# Shaping a minibinder against HrpB1

This site on HrpB1, a type III secretion protein from the Telluria group, poses a problem of mixed chemistry. Its helices expose valines, leucines and alanines among acidic and basic side chains, so a binder must cover a nonpolar surface while accommodating charges of both signs.

Target sequence: MNDYSKCDKPVVTGLIEVLMAGIKHGKLAEAEALLAALRVLRPRFRELDTFDVWLLIKRKRYLEATQVLRNLHGSSDEMQNLPICTALHAMCLYASGDEAWRISANEVLTRNDDEDAVALVNMLYGKGPATIGEAAAPVPAQPPAVDTMAHAYYLRA

Starting binder, 93 residues: MSEFEEFLEELKKKYPEKVKELEKELKKRGKKIEDYKDEFEVPYKVYFKVKNGKYEDTKDEVVKFLGKNEEAPKALIELKEVYIKELIERLLQ

Here is the predicted structure of the unmutated complex.
């Protein structure tokens, strides 16, 4: 509708941090409301769709999260190779007891091109399934530091 | 005085022990909370104005947009508590 792309980028990236904190702490309905507003602010930012996956993971709806990831793959070539999506797929498979998670996880580690995706995969190798829901929410490794996010997950915000 | 100073006073009232601990730790580093204004940007620009129903008075178009979105102001009120607490704890590390 309106083009908010010229709006204050640090505030938008800060709202993404608020969203991530909300998901981490189980404020899922509130996070969904903020996500809806963020989509209006950044309608071309397809990485926001990964938060639908995070919300399903926090609700332990792993098969539905896998379906959303599959749909993202089919609807956007850019999402096909996004390392965070590969890591989220590994998390869903791990939680479902599907040993194929190691294939996706090792792909993330081998590419080593997204610190957040690598951190998620390393959690799978270091933690059991019971902690996935609590640790599954994206924890910003640092506030979307302008430098870090200039070429990473938040740059496109 | 300034919006950030008003926010900081509210923060001290709400989390007095954590803010005292943060100020003490930052002082050891030769720093003040004011040096981290940018890290608190979302709390003081968005939450303070939206919480008080004053988003129409702000110059920030994102804050004005969120205030017009029926669900987003309520969501920010609920989410700010966990974000502020987490941010303070990160700064203590």
């Amino acid at each position: 509708m309106n083009d908010y792309s010229k709006c204050d980028k640090p505030v938008v990236t800060g709202l993404i941090e608020v969203l991530m904190a909300g998901i981490k702490h189980g404020k899922l309905a509130e996070a969904e409301a903020l996500l809806a507003a963020l989509r209006v602010l950044r309608p071309r930012f397809r990485e926001l769709d990964t938060f639908d996956v995070w919300l399903l993971i926090k609700r332990k709806r792993y098969l539905e999260a896998t379906q959303v990831l599959r749909n993202l793959h089919g609807s956007s070539d850019e999402m096909q190779n996004l390392p965070i999506c590969t890591a989220l797929h590994a998390m869903c498979l791990y939680a479902s007891g599907d040993e194929a998670w190691r294939i996706s996880a090792n792909e993330v580690l081998t590419r080593n091109d997204d610190e957040d995706a690598v951190a998620l995969v390393n959690m799978l190798y270091g933690k059991g399934p019971a902690t996935i829901g609590e640790a599954a929410a994206p924890v910003p490794a640092q506030p979307p530091a302008v430098d870090t996010m200039a070429h990473a997950y938040y740059l496109r915000a | 005085m300034s919006e950030f100073e008003e926010f900081l006073e509210e923060l001290k009232k709400k989390y007095p022990e954590k803010v005292k601990e943060l100020e003490k730790e930052l002082k050891k580093r030769g720093k003040k909370i004011e040096d981290y204004k940018d890290e608190f940007e979302v709390p003081y620009k968005v939450y303070f104005k939206v919480k008080n129903g004053k988003y129409e008075d702000t110059k920030d178009e994102v804050v004005k947009f969120l205030g017009k979105n029926e669900e987003a102001p309520k969501a920010l009120i609920e989410l700010k508590e966990v974000y502020i607490k987490e941010l303070i704890e990160r700064l203590l590390q």

Every structure and outcome here is computed rather than measured. Each variant is built on the running best, initially the starting binder. Target residues are labelled as such, and all others belong to the binder.

## 1. L79->G

L79, in helix 5, rests against target V18, K27, E30 and L34. The predicted outcome for L79->G is a loss of affinity. The variant cannot be placed reliably, probably because glycine removes the side chain that spans this patch and may also loosen the helix.

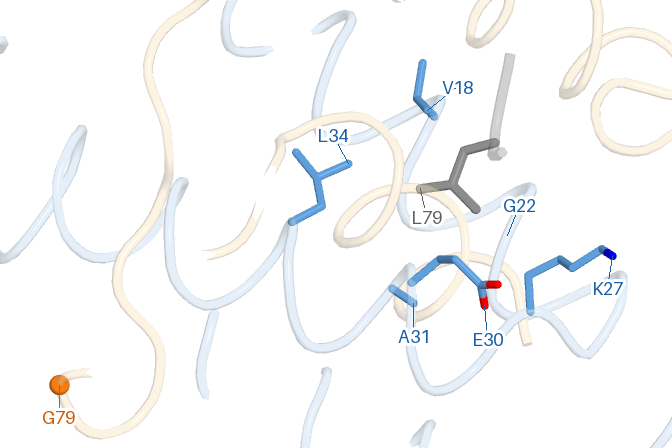
L79->G overlaid on the earlier pose, with the old side chain gray, the new residue orange, and target residues including V18 and L34 blue. In every panel, a dashed line is a polar contact in that particular model; the description keeps to bonds found in a majority of the models.

## 2. F65->L/R90->M

F65, in helix 4, covers target Y4, A37, V40 and L41, while R90, in helix 5, forms a salt bridge with target E17. Engineered into the running best, F65->L/R90->M is predicted to loosen binding. No dependable complex emerges. Leucine covers less surface than phenylalanine and methionine has no charge, so either swap could be responsible.

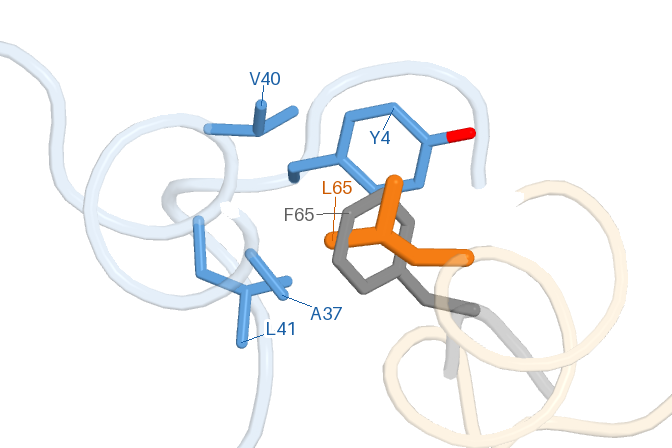
F65->L beside target Y4, A37, V40 and L41.

## 3. V42->I/V62->T

V42, in helix 3, lies over target G14, and V62, in helix 4, meets target C7, V11 and L41. If V42->I/V62->T is made, binding is expected to be better, and both swaps are carried forward.

I42 reaches target V11 as well as G14, while T62 keeps target V11 and L41. A glycine leaves room on a helix surface, which the longer isoleucine may fill better, although neither swap is tested alone.

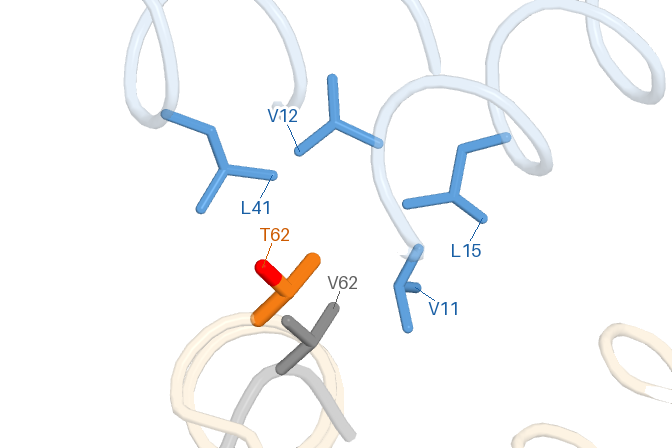
V62->T near target V11 and L41, with the old binder overlaid on the new pose.

## 4. T62->I/F65->S/L66->V

Along helix 4, T62 touches target V11 and L41, F65 touches target A37, V40 and L41, and L66 touches target L15. It seems from the prediction that T62->I/F65->S/L66->V is strongly unfavorable to binding. The binder's position becomes uncertain. Shrinking two neighboring nonpolar side chains plausibly uncovers more surface than one isoleucine can make up.

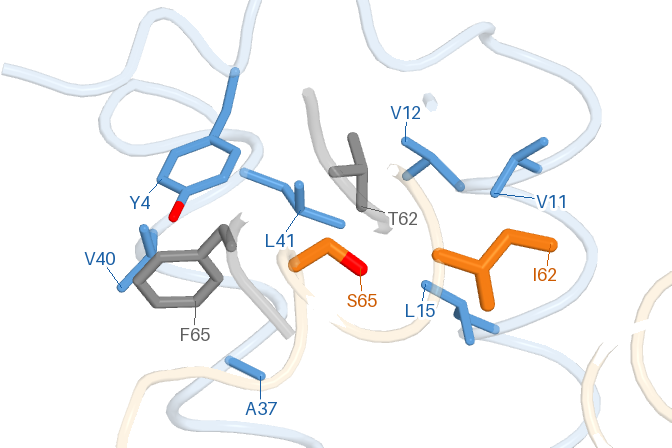
F65->S and T62->I facing target V11, A37, V40 and L41.

## 5. A75->L/E86->K

In helix 5, A75 sits against target E30, and E86 forms a salt bridge with target K24 while lying near the acidic target D147. Variant A75->L/E86->K, modelled against the target, shows a large loss in affinity. Its contacts cannot be assigned, but leucine may crowd a tight spot, and lysine would turn attraction to target K24 into repulsion.

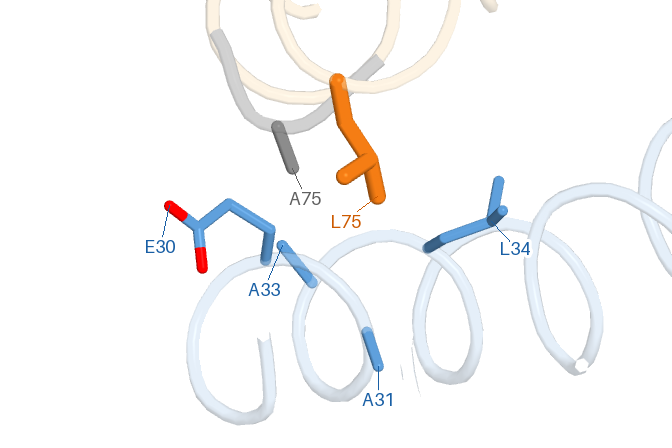
A75->L beside target E30, A31, A33 and L34.

## 6. E41->I/I42->E

In helix 3, E41 lies near the like charge of target D8, and I42 touches target V11 and G14. In the E41->I/I42->E variant, predicted recognition about equals that of the running best, which stays unchanged.

I41 makes no lasting contact, E42 meets target P10 and approaches target D8, and Y83 loses its hydrogen bond to target E17. One repulsion seems to replace another, though the contacts do not explain why the losses cost so little.

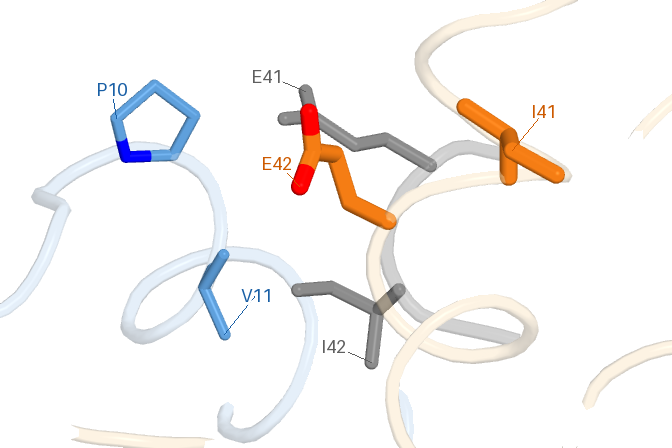
E41->I/I42->E near target P10 and V11, with the old binder overlaid on the new pose.

## 7. L66->F/E86->Q

L66 leans on target L15, and E86 pairs with target K24. For L66->F/E86->Q, the predicted outcome is a large loss of affinity. No trustworthy arrangement is found. The rigid ring may fit poorly where leucine sits, and glutamine, though similar to glutamate in size, cannot form a salt bridge.

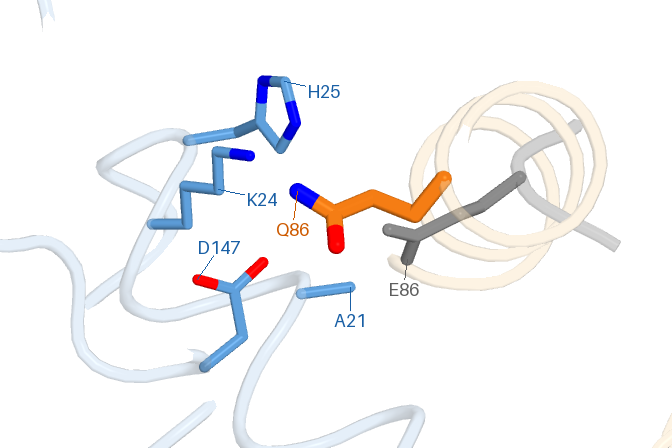
E86->Q among target A21, K24, H25 and D147.

## 8. V82->N

V82, in helix 5, contacts target A21, H25 and K27. Introduced into the running best, V82->N weakens computed binding. The geometry is unresolved, but a polar amide probably suits this position less than valine does, since it must shed water to lie against the target.

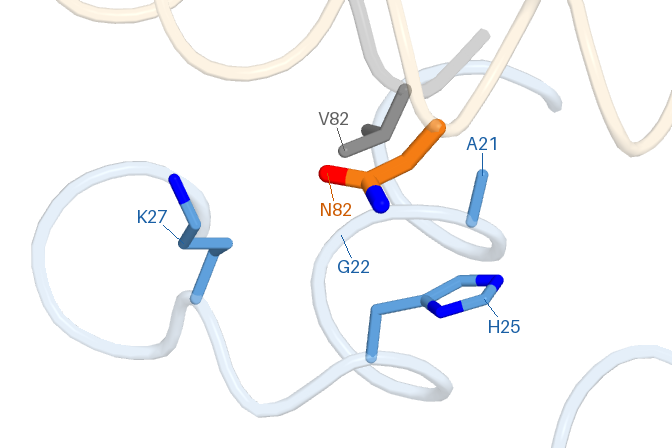
V82->N beside target A21, G22, H25 and K27.

## 9. A75->N

A75 sets its methyl group against target E30. If A75->N is made, binding is expected to be much poorer. The binder finds no well-defined placement. This single swap suggests that the position needs alanine's small size or its preference for helices, and tight space would also fit variant 5.

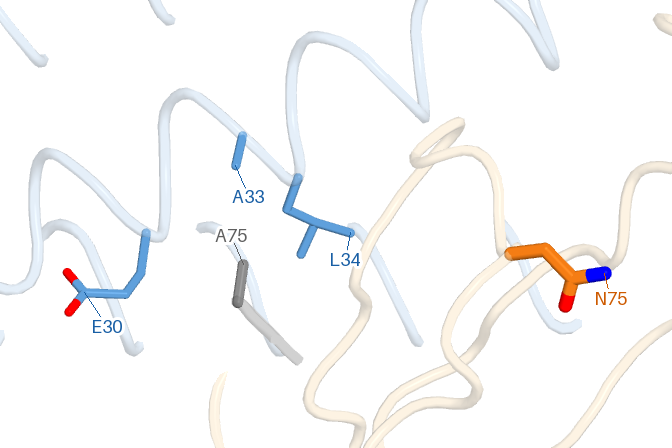
A75->N overlaid on the earlier pose, near target E30, A33 and L34.

## 10. E78->Y/E86->Y

E78, in helix 5, touches target E30 despite their like charges, and E86 bridges to target K24. In the model, E78->Y/E86->Y seems highly unfavorable to binding. New contacts cannot be read reliably. Every variant lacking E86 fares much worse, which points to its salt bridge, but each also carries a second swap.

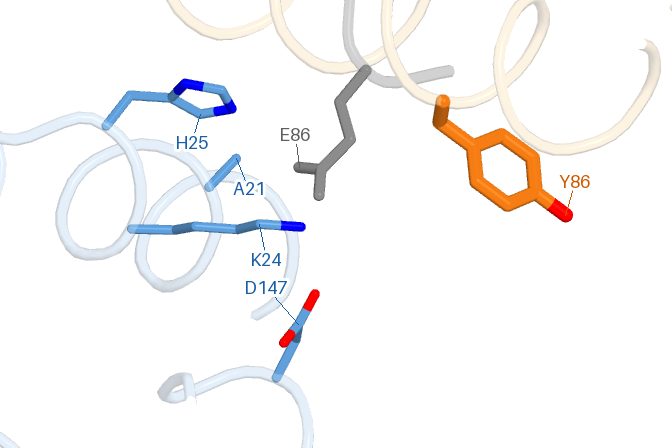
E86->Y overlaid on the earlier pose, near target K24, H25 and D147.

## 11. D38->E/V46->A/D60->N

D38, in helix 3, has no stable target contact, while V46 in the same helix and D60 in a loop only graze target V11. Variant D38->E/V46->A/D60->N shows essentially no change in predicted affinity and is not kept. E38 and A46 make no lasting contact and N60 still just brushes target V11, so these positions appear peripheral.

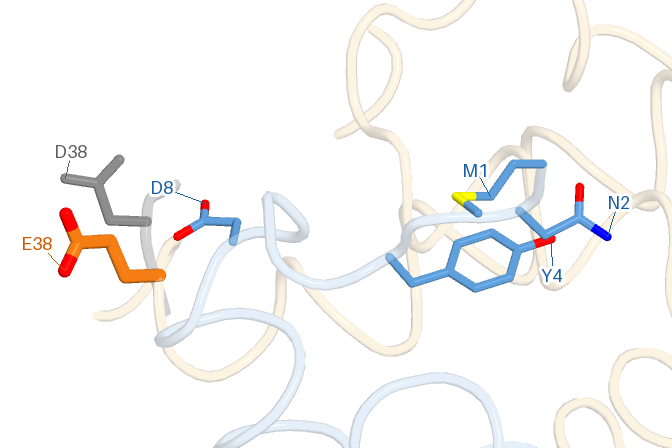
D38->E with target M1, N2, Y4 and D8.

## 12. K80->G

K80, in helix 5, makes only glancing contact with target V18. In the K80->G variant, predicted recognition is greatly improved over the running best, and the swap is carried forward.

G80 remains just as marginal to target V18, so the contacts do not explain the gain. Removing a long, charged side chain might let the helix settle better against the target.

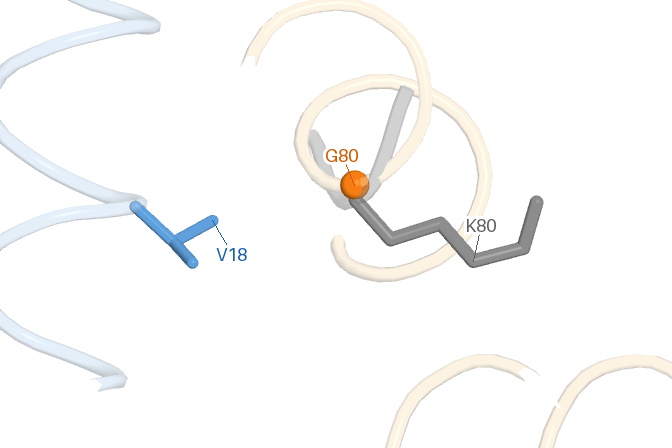
K80->G near target V18.

## 13. V46->A/D60->N/V82->I

V46 skims target V11 and L15, D60 skims target V11, and V82 touches target A21, H25 and K27. The predicted outcome for V46->A/D60->N/V82->I is a gain of affinity, and all three swaps are kept.

A46 has no stable contact, N60 hydrogen-bonds to target D8, and I82 rests on target H25 and K27. Elsewhere, I42 adds target L15 and V18, and L79 adds target G22. A neutral amide plausibly suits the acidic target D8 better than another carboxylate does. Variant 11 hints that I82 matters too, but its different background prevents assigning credit.

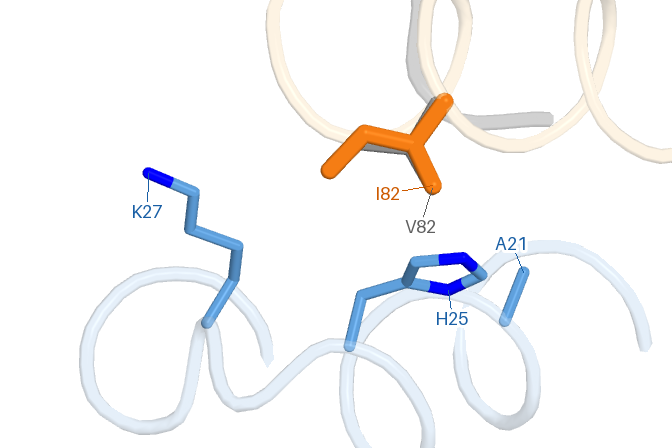
V82->I beside target A21, H25 and K27.

## 14. L66->H

L66 still lies against target L15. Placed in the running best, L66->H is predicted to loosen binding greatly.

The binder shifts, and H66 hydrogen-bonds to target N2 and Y4. V63 gains target L41, but I42 loses target L15 and V18, and T62 loses target C7. The new polar bonds apparently do not repay the lost nonpolar packing.

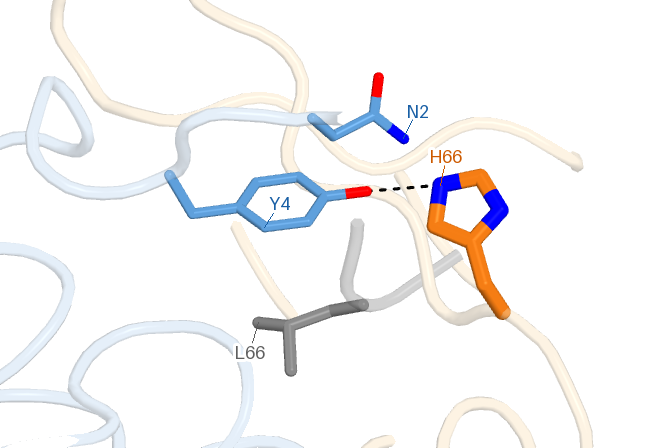
L66->H near target N2 and Y4, with the old binder overlaid on the new pose.

## 15. I42->E/T62->V/Y83->A

I42 covers target V11, G14, L15 and V18, and T62 meets target C7, V11 and L41. Y83, in helix 5, lies on target E17, V18 and A21, hydrogen-bonding to the glutamate. If I42->E/T62->V/Y83->A is made, binding is expected to be far poorer.

E42 touches only target P10, V62 trades target V11 for target D8, and A83 keeps only target V18. New contacts from Y44, E61 and L76 do not appear to compensate. Losing the tyrosine is a likely cause. Losing I42 may also matter, as it covers more surface than when variant 6 replaces it.

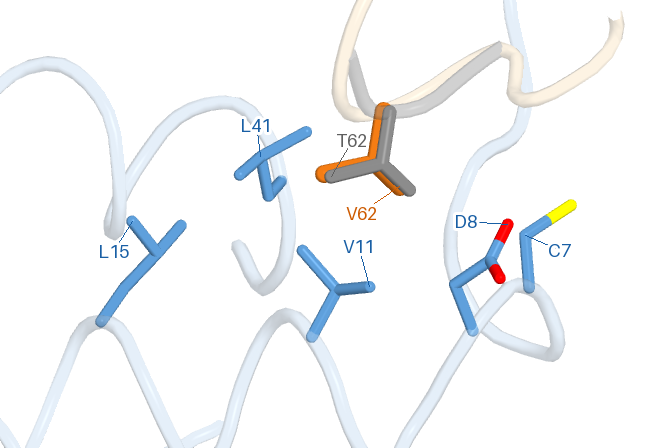
T62->V among target C7, D8, V11 and L41.

## What the target wants

The best design is variant 13, which carries V42->I/V46->A/D60->N/V62->T/K80->G/V82->I and is predicted to bind far better than the start.

Final sequence: MSEFEEFLEELKKKYPEKVKELEKELKKRGKKIEDYKDEFEIPYKAYFKVKNGKYEDTKNETVKFLGKNEEAPKALIELGEIYIKELIERLLQ

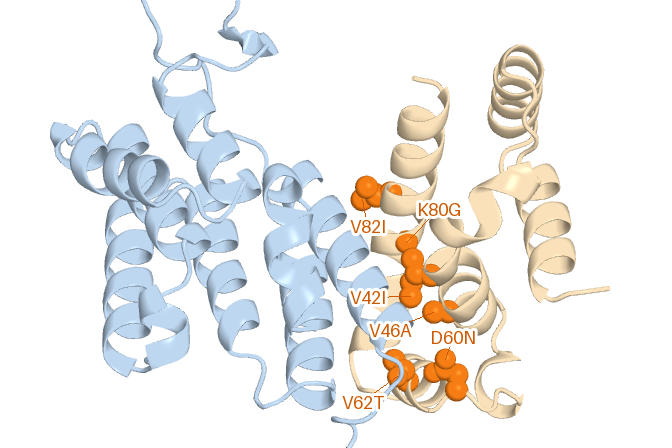
The final complex, with the target pale blue, the binder pale orange, and side chains that differ from the start as orange spheres.

The predictions favor nonpolar coverage of the target helices by I42, F65, L66, L79 and I82, with T62 alongside and a small alanine at 75. Around this core they favor matched polar partners: N60 for target D8, Y83 for target E17, and E86 for target K24. They also prefer glycine to lysine at 80, for unclear reasons.

Single swaps argue against removing the side chain at 79 or placing polar residues at 66, 75 or 82. Combined swaps suggest, less directly, avoiding smaller side chains at 65 and 83 and the loss of negative charge at 86.